# Editing a nanobody against dephospho-CoA kinase

Target, dephospho-CoA kinase from Aquificaceae (possibly a single domain): MQYDWKKYEDKLKALREFLEKADALSPEVEAKLYLPGEEGAEKDAKVPYILLCYYTKENVCHKRKIELFEYYLQEDLKDLISKITSMAEEFAMEIEHSEYGGG

Starting nanobody: EVQLQESGGGLVQAGGSLRLSCAASGRLSGILSMGWFRQAPGKEREFVAEILLFNGSTYYADSVKGRFTISRDNAKNTVYLQMNSLKPEDTAVYYCAAENRRNLGYYYWGQGTQVTVSS

Co-folded model of the target and the binder:
């Protein structure tokens, strides 16, 4: 669902600063924030999103997109960062289970 | 685990200045913020100042705004509290603390360093 994401520019800037730090989420999961219309963003993007990239030992990147629904941006920055950290950890565990346990 | 070591406390006259340091070591991944708290005898521990490590944003208790400055040396994993225009009511044990993004709340604490401001 679209919304006026530009009213959250300060929070989006801070989130980008956090994600740009080396190993911000974990050594195996890289994340990058994209804004609609930004260079490198998906051409049809309607809302900001985070692209997660989980690297396996063969340097294969498994990707997941997290669309930032408006309720994410309404949370306090620390709560948002904590939630994104949890989502990245869940993503990594899903990939690890699919590669090692078959389950 | 995270270890925090404060230093720089001591005795200083009212109107004077003192700089506290907090060196962080151990598993520092996930640390979102570091801060300073203080506890005077017979009082509850109170918030003094906080810095977000990823962008340097700072926050202060009203009682210290304009007099205290929190800062960070990225290269040394060290946070500082510059205390100027000290008053006798600033006398307390000062604690460095850290907050992990996976479990919000200040759960990592140093041993504390005594600051005594004489009149």
């Amino acid at each position: 669902m679209q919304y006026d994401w530009k009213k959250y520019e300060d929070k989006l800037k801070a989130l980008r600063e956090f994600l740009e730090k080396a190993d911000a989420l974990s050594p195996e999961v890289e994340a990058k924030l994209y804004l609609p219309g930004e260079e490198g963003a998906e051409k049809d993007a309607k809302v900001p999103y985070i692209l997660l990239c989980y690297y396996t030992k063969e340097n294969v990147c498994h990707k997941r997109k997290i669309e930032l629904f408006e309720y994410y941006l309404q949370e306090d920055l620390k709560d948002l960062i904590s939630k994104i950290t949890s989502m990245a950890e869940e993503f990594a565990m899903e990939i690890e289970h699919s590669e090692y346990g078959g389950g | 685990e995270v270890q925090l070591q404060e230093s720089g406390g001591g005795l200083v006259q009212a109107g004077g200045s003192l700089r506290l340091s907090c060196a962080a070591s151990g598993r520092l991944s996930g640390i979102l913020s570091m801060g300073w708290f203080r506890q005077a005898p017979g009082k509850e521990r109170e918030f003094v100042a906080e810095i977000l490590l990823f962008n340097g944003s700072t926050y202060y208790a009203d009682s210290v705004k304009g007099r205290f400055t929190i800062s960070r040396d990225n290269a040394k994993n060290t946070v500082y509290l510059q205390m100027n225009s000290l008053k006798p009511e600033d006398t307390a044990v000062y604690y460095c603390a850290a907050e992990n993004r996976r479990n919000l709340g200040y759960y990592y604490w140093g041993q504390g360093t005594q600051v005594t401001v004489s009149s």

The site comprised two helical stretches of the target, Ala14 to Phe18 and Leu77 to Glu89, and the loop from Lys21 to Pro27. Numbering is sequential along each chain and follows no antibody scheme. All structures and binding outcomes here were computed by a predictive model, and none was measured.

1. The affinity of the Phe54Tyr, Arg102Tyr mutant was estimated to be far lower than that of the starting design, the first incumbent. Binder Phe54 had rested against target Ala14, Glu17, Phe18, Lys21 and Ile81, while Arg102 had formed a salt bridge with target Glu89. The mutant could not be placed reliably. Burying a hydroxyl or losing the charge pair might have been responsible.

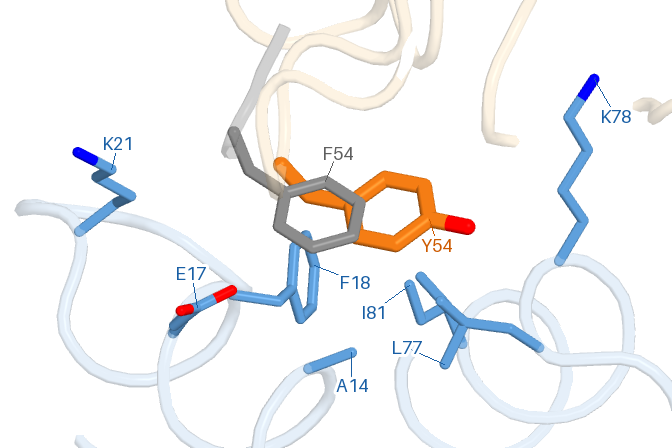
Phe54Tyr near target Phe18 and Ile81, with the old side chain gray, the new one orange and target residues blue. These views use one predicted model apiece and draw its polar contacts as dashes; the text counts only contacts that most of the models share.

2. With Ser33Asn, Phe54Leu and Arg102Pro, the complex was predicted to bind far less tightly than the incumbent. No dependable binding mode emerged. Binder Ser33 had only grazed target Lys78, so the likelier causes were the lost ring at 54 and the proline, which removed a salt bridge and may have distorted CDR3.

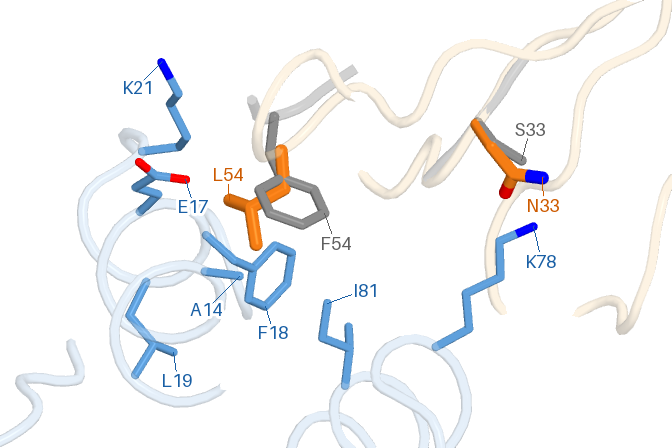
Phe54Leu and Ser33Asn with target Phe18, Lys78 and Ile81.

3. Where Ser29Arg and Arg101Ala were made, predicted affinity climbed. In CDR1, Ser29 had lacked a steady contact, whereas Arg29 hydrogen-bonded to the backbone of target Asp23 and lay against target Ala24 and Pro27. In CDR3, Ala101 gave up the arginine's contacts with target Phe18, Ala24, Leu25, Ile81 and Thr85, but kept its backbone hydrogen bond to target Ser82. Binder Leu32 and Glu99 gained packing against target Phe18 and Lys78, respectively. The new contacts apparently outweighed the losses, and both edits were carried forward.

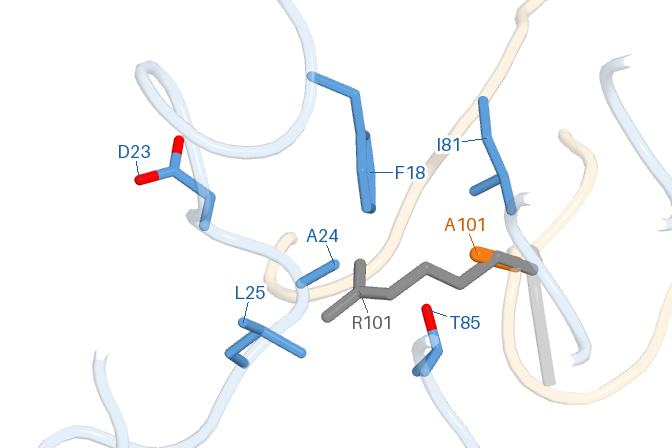
Arg101Ala beside target Phe18, Ala24, Leu25 and Thr85.

4. The modelled interaction of the Arg29His, Ser33Leu, Asn55Lys mutant lost strength against the new incumbent. The binder adopted a different pose, with His29 away from the target loop. Binder Asn55 had hydrogen-bonded to target Glu17, but Lys55 paired with target Glu89 and contacted target Glu90 and Met93, seemingly a poor exchange.

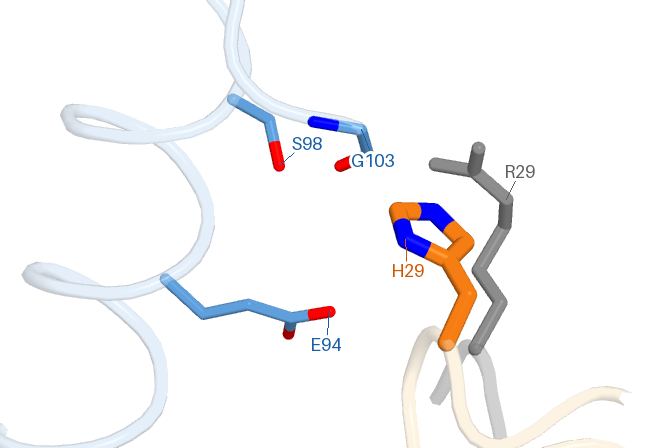
Arg29His with target Glu94, Ser98 and Gly103.

5. Owing to Arg29Thr and Leu32Ile, the complex was predicted to weaken. Binder Thr29 only brushed the target loop, and Ile32 kept target Phe18 and Lys78 but lost Ile81. Elsewhere, binder Phe54 picked up target Leu77, while Asn55 lost its hydrogen bond to target Glu17. Shorter reach at 29 and altered branching at 32 were both plausible causes.

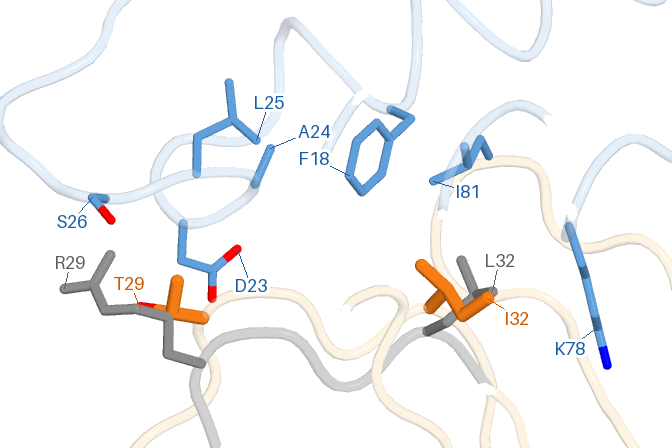
Arg29Thr and Leu32Ile with target Phe18, Asp23 and Ile81.

6. The Leu52Gly, Glu99Gln, Arg102Tyr mutant had an estimated affinity far below the incumbent's. Binder Leu52 had scarcely met the target, but Glu99 and Arg102 had formed salt bridges with target Lys78 and Glu89. No credible pose remained, perhaps because both bridges went or because glycine loosened CDR2.

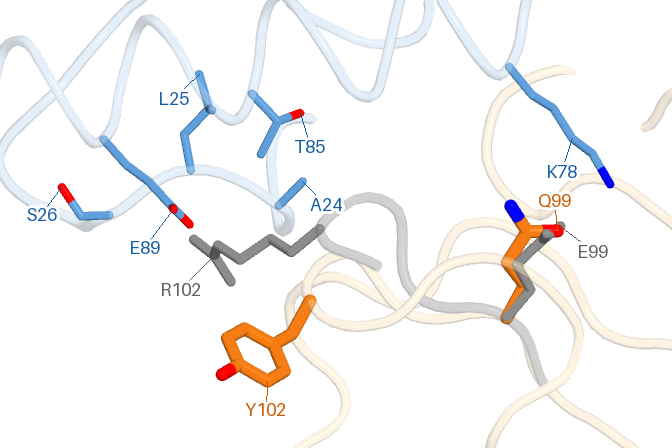
Arg102Tyr and Glu99Gln near target Lys78 and Glu89.

7. Carrying Glu50Trp, Phe54Ala and Ala101Ser, the nanobody was predicted to bind far less tightly than the incumbent. Its placement became uncertain. Tryptophan put bulk where binder Glu50 had paired with target Lys78, and alanine removed the ring that had covered target Ala14, Phe18 and Ile81. Either change could have been costly.

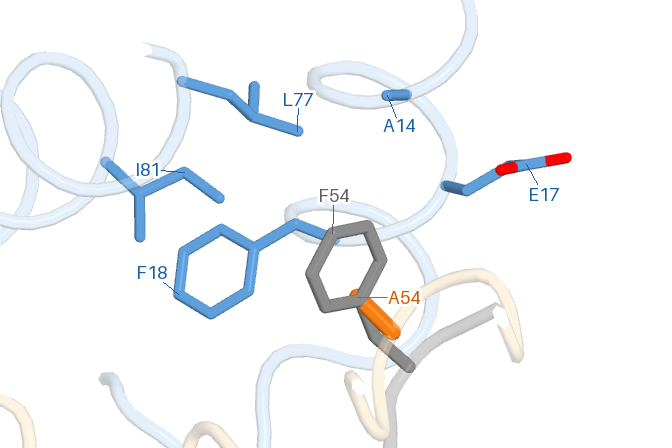
Phe54Ala facing target Ala14, Phe18 and Ile81.

8. Where Leu32Arg and Leu104Phe were made, computed affinity fell sharply. Binder Leu32 had nestled against target Phe18, Lys78 and Ile81, and Leu104 against target Lys78, Asp79 and Ser82. No reliable complex was found. A charge probably suited the first, largely nonpolar spot poorly, and a ring may have crowded the second.

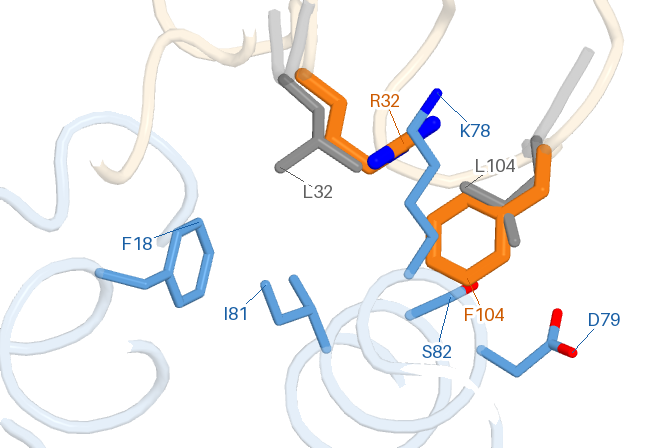
Leu104Phe and Leu32Arg around target Phe18, Lys78 and Ser82.

9. The predicted interaction of the Phe54Leu, Leu104Val mutant lost much strength against the incumbent. Both edits kept hydrophobic character but shrank side chains that had lain on the target helices, and no clear pose survived. This suggested that size and shape mattered at one or both positions.

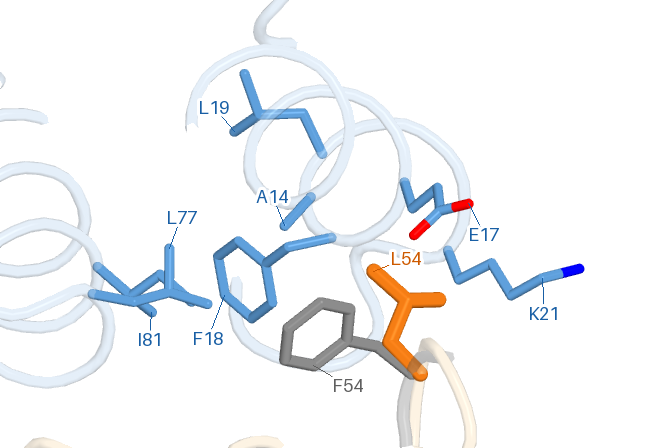
Phe54Leu with target Ala14, Glu17, Phe18 and Ile81.

10. Owing to Arg29Ser, Ala101Ser and Tyr106Asn, the modelled complex weakened. Binder Ser29 merely skimmed target Asp23, while Ser101 retained the backbone bond to target Ser82. Binder position 106 lost a faint touch on target Lys78, and Glu99 lost its packing there. Releasing the target loop seemed the likeliest cause, consistent with mutants 4 and 5.

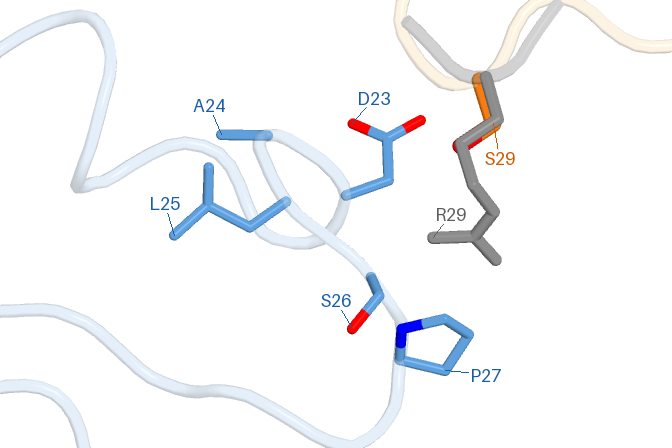
Arg29Ser beside target residues Asp23 to Pro27.

11. The affinity of the Ser33Thr, Asn100Tyr, Tyr107Arg mutant was estimated to be close to the incumbent's. Binder position 33 still just grazed target Lys78, and positions 100 and 107 had no steady contact before or after. Binder Leu32 lost target Phe18 and Asn55 lost its bond to target Glu17, at no evident net cost. The incumbent was retained.

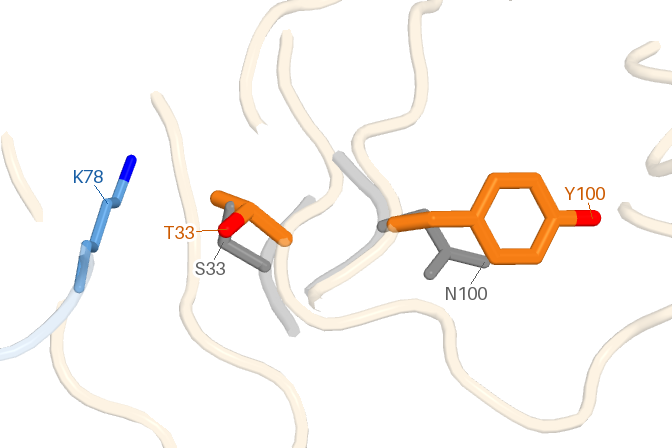
Ser33Thr and Asn100Tyr with target Lys78.

12. With Glu99Gln and Asn100Arg, the complex was expected to bind far less tightly than the incumbent. The pose was unresolved. Neutralizing binder Glu99 removed a salt bridge to target Lys78, and adding a positive charge next door may have made the region unwelcoming to that lysine.

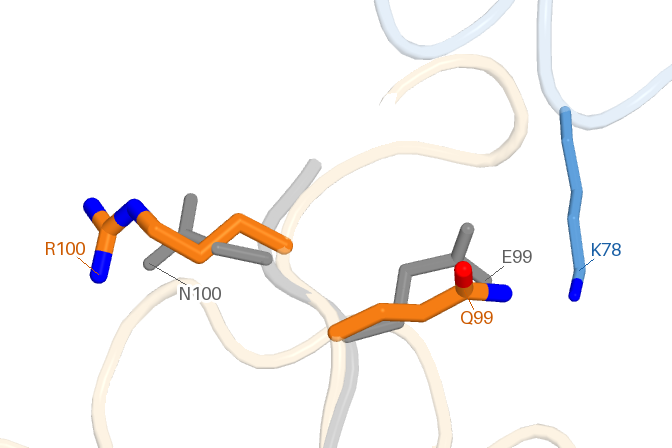
Asn100Arg and Glu99Gln near target Lys78.

13. Where Thr58Ala, Glu99Ile and Arg102Asn were made, predicted affinity dropped steeply. Binder Thr58 had made no steady contact, but the other edits removed salt bridges to target Lys78 and Glu89. No trustworthy pose resulted, possibly because isoleucine offered the lysine's charged tip no polar partner.

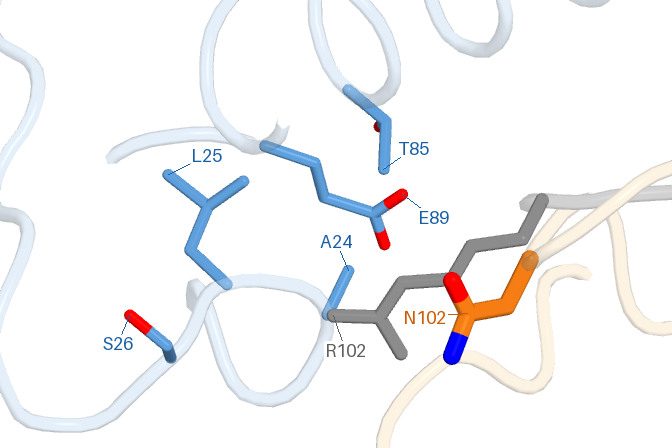
Arg102Asn near target Thr85 and Glu89.

14. The modelled interaction of the Glu99Gln, Arg102Asn, Gly105Glu mutant gained strength over the incumbent. Binder Gln99 replaced the salt bridge to target Lys78 with a hydrogen bond. Binder Asn102 did likewise at target Glu89, lay against target Thr85 and bonded through its backbone to target Ser82. Binder Arg29 gained target Leu25, while Asn55 lost its bond to target Glu17. Binder Glu105 made no steady contact, though it may have restored negative charge to CDR3. Gln99 and Asn102 had each appeared in poorly ranked mutants, so their value seemed to depend on accompanying edits. All three were carried forward.

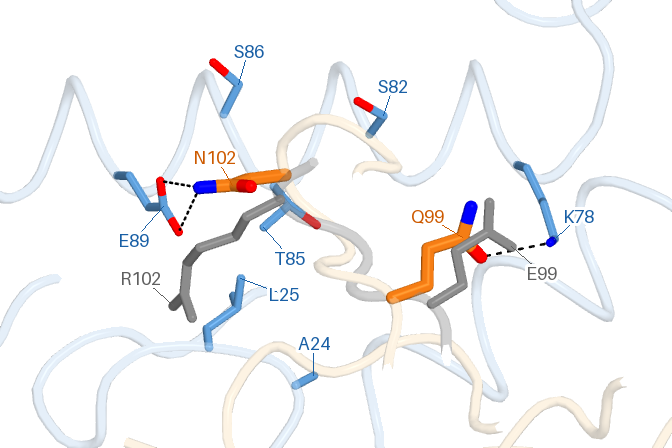
Arg102Asn and Glu99Gln with target Lys78, Ser82, Thr85 and Glu89.

15. Owing to Glu50Asn, Asn55His and Leu104Trp, the complex was predicted to weaken greatly relative to the new incumbent. No convincing pose appeared. Binder Asn55 had been only marginally in contact, so suspicion fell on Glu50's lost bridge to target Lys78 and on the bulky indole where Leu104 had met the helix.

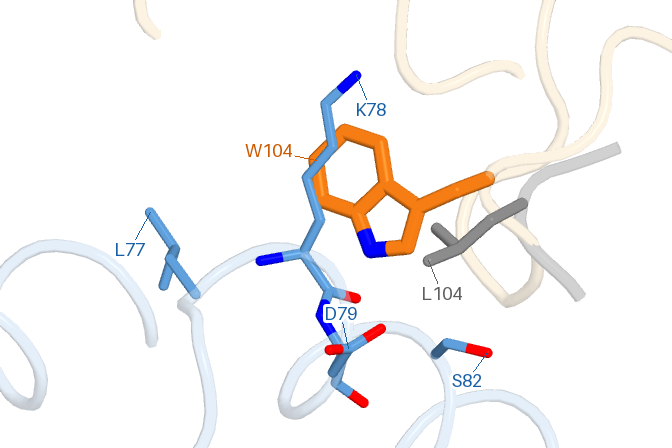
Leu104Trp beside target Lys78, Asp79 and Ser82.

16. The Leu28Asn, Leu32Met mutant's affinity was estimated to be far lower than the incumbent's. Binder Leu28 had lightly touched target Asp23, whereas Leu32 had sat against target Phe18, Lys78 and Ile81. The mutant had no well-defined pose. Flexible methionine may have fitted less well, or Leu28 may have supported the shape of CDR1.

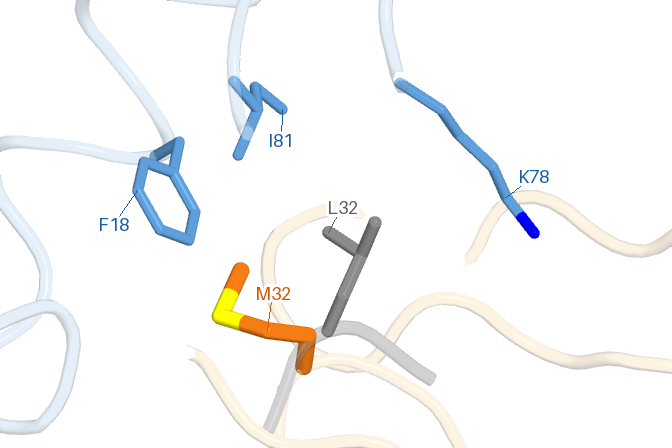
Leu32Met among target Phe18, Lys78 and Ile81.

17. With Asn55Phe and Asn103Arg, the complex was predicted to bind far less tightly than the incumbent. The two binder asparagines had only brushed target Glu17 and Ser82, respectively, yet the mutant could not be positioned with confidence. The contacts did not explain so large a loss.

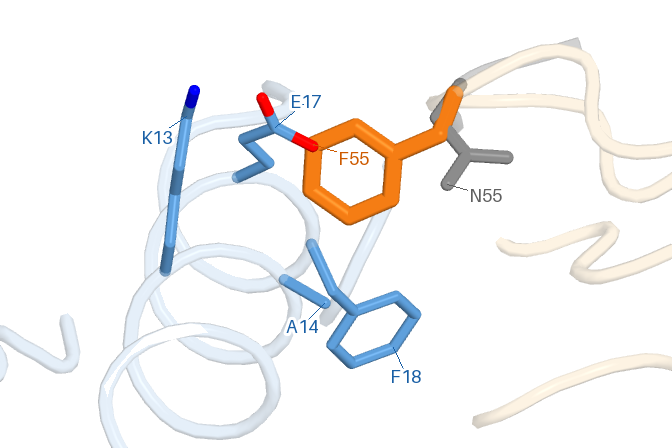
Asn55Phe near target Lys13, Ala14, Glu17 and Phe18.

The best design overall was mutant 14: EVQLQESGGGLVQAGGSLRLSCAASGRLRGILSMGWFRQAPGKEREFVAEILLFNGSTYYADSVKGRFTISRDNAKNTVYLQMNSLKPEDTAVYYCAAQNANNLEYYYWGQGTQVTVSS

It carried Ser29Arg, Glu99Gln, Arg101Ala, Arg102Asn and Gly105Glu and was predicted to bind far better than the start, with moderate confidence in the interface. In the final model, binder Arg29 formed a salt bridge with target Asp23 and hydrogen bonds to the backbone of target Ala22 and Leu25. Binder Gly30 bonded to target Asp23 backbone to backbone.

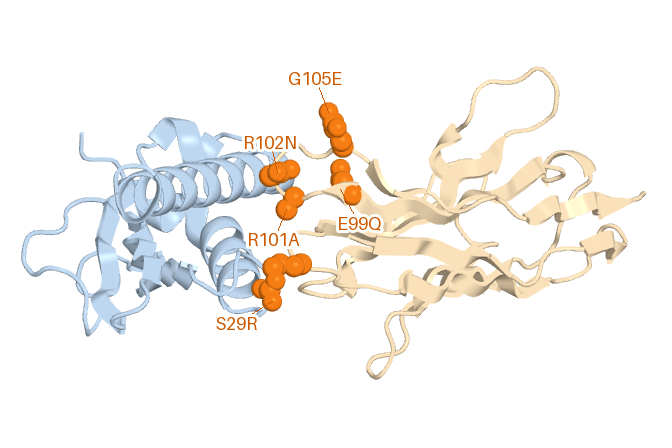
The final complex, with the target pale blue, the binder pale orange and side chains that differ from the start as orange spheres.

Against this target, the predictions favored a hydrophobic core of binder Phe54 and Leu32 on target Phe18 and Ile81, with binder Leu104 beside target Lys78, Asp79 and Ser82. They favored polar partners for target Lys78, namely an acid at binder position 50 and an acid or, in the final context, an amide at 99. At the edges, they preferred a long, positive hydrogen-bond donor at 29 for the target loop and a polar partner at 102 for target Glu89. Alanine sufficed at 101, where the backbone made the contact.

The predictions disfavored designs that reshaped binder residues 32, 54 or 104, shortened Arg29, removed the acid at 50, or neutralized 99 without adding an acid nearby. Because every mutant combined edits, these preferences for individual positions remained inferences.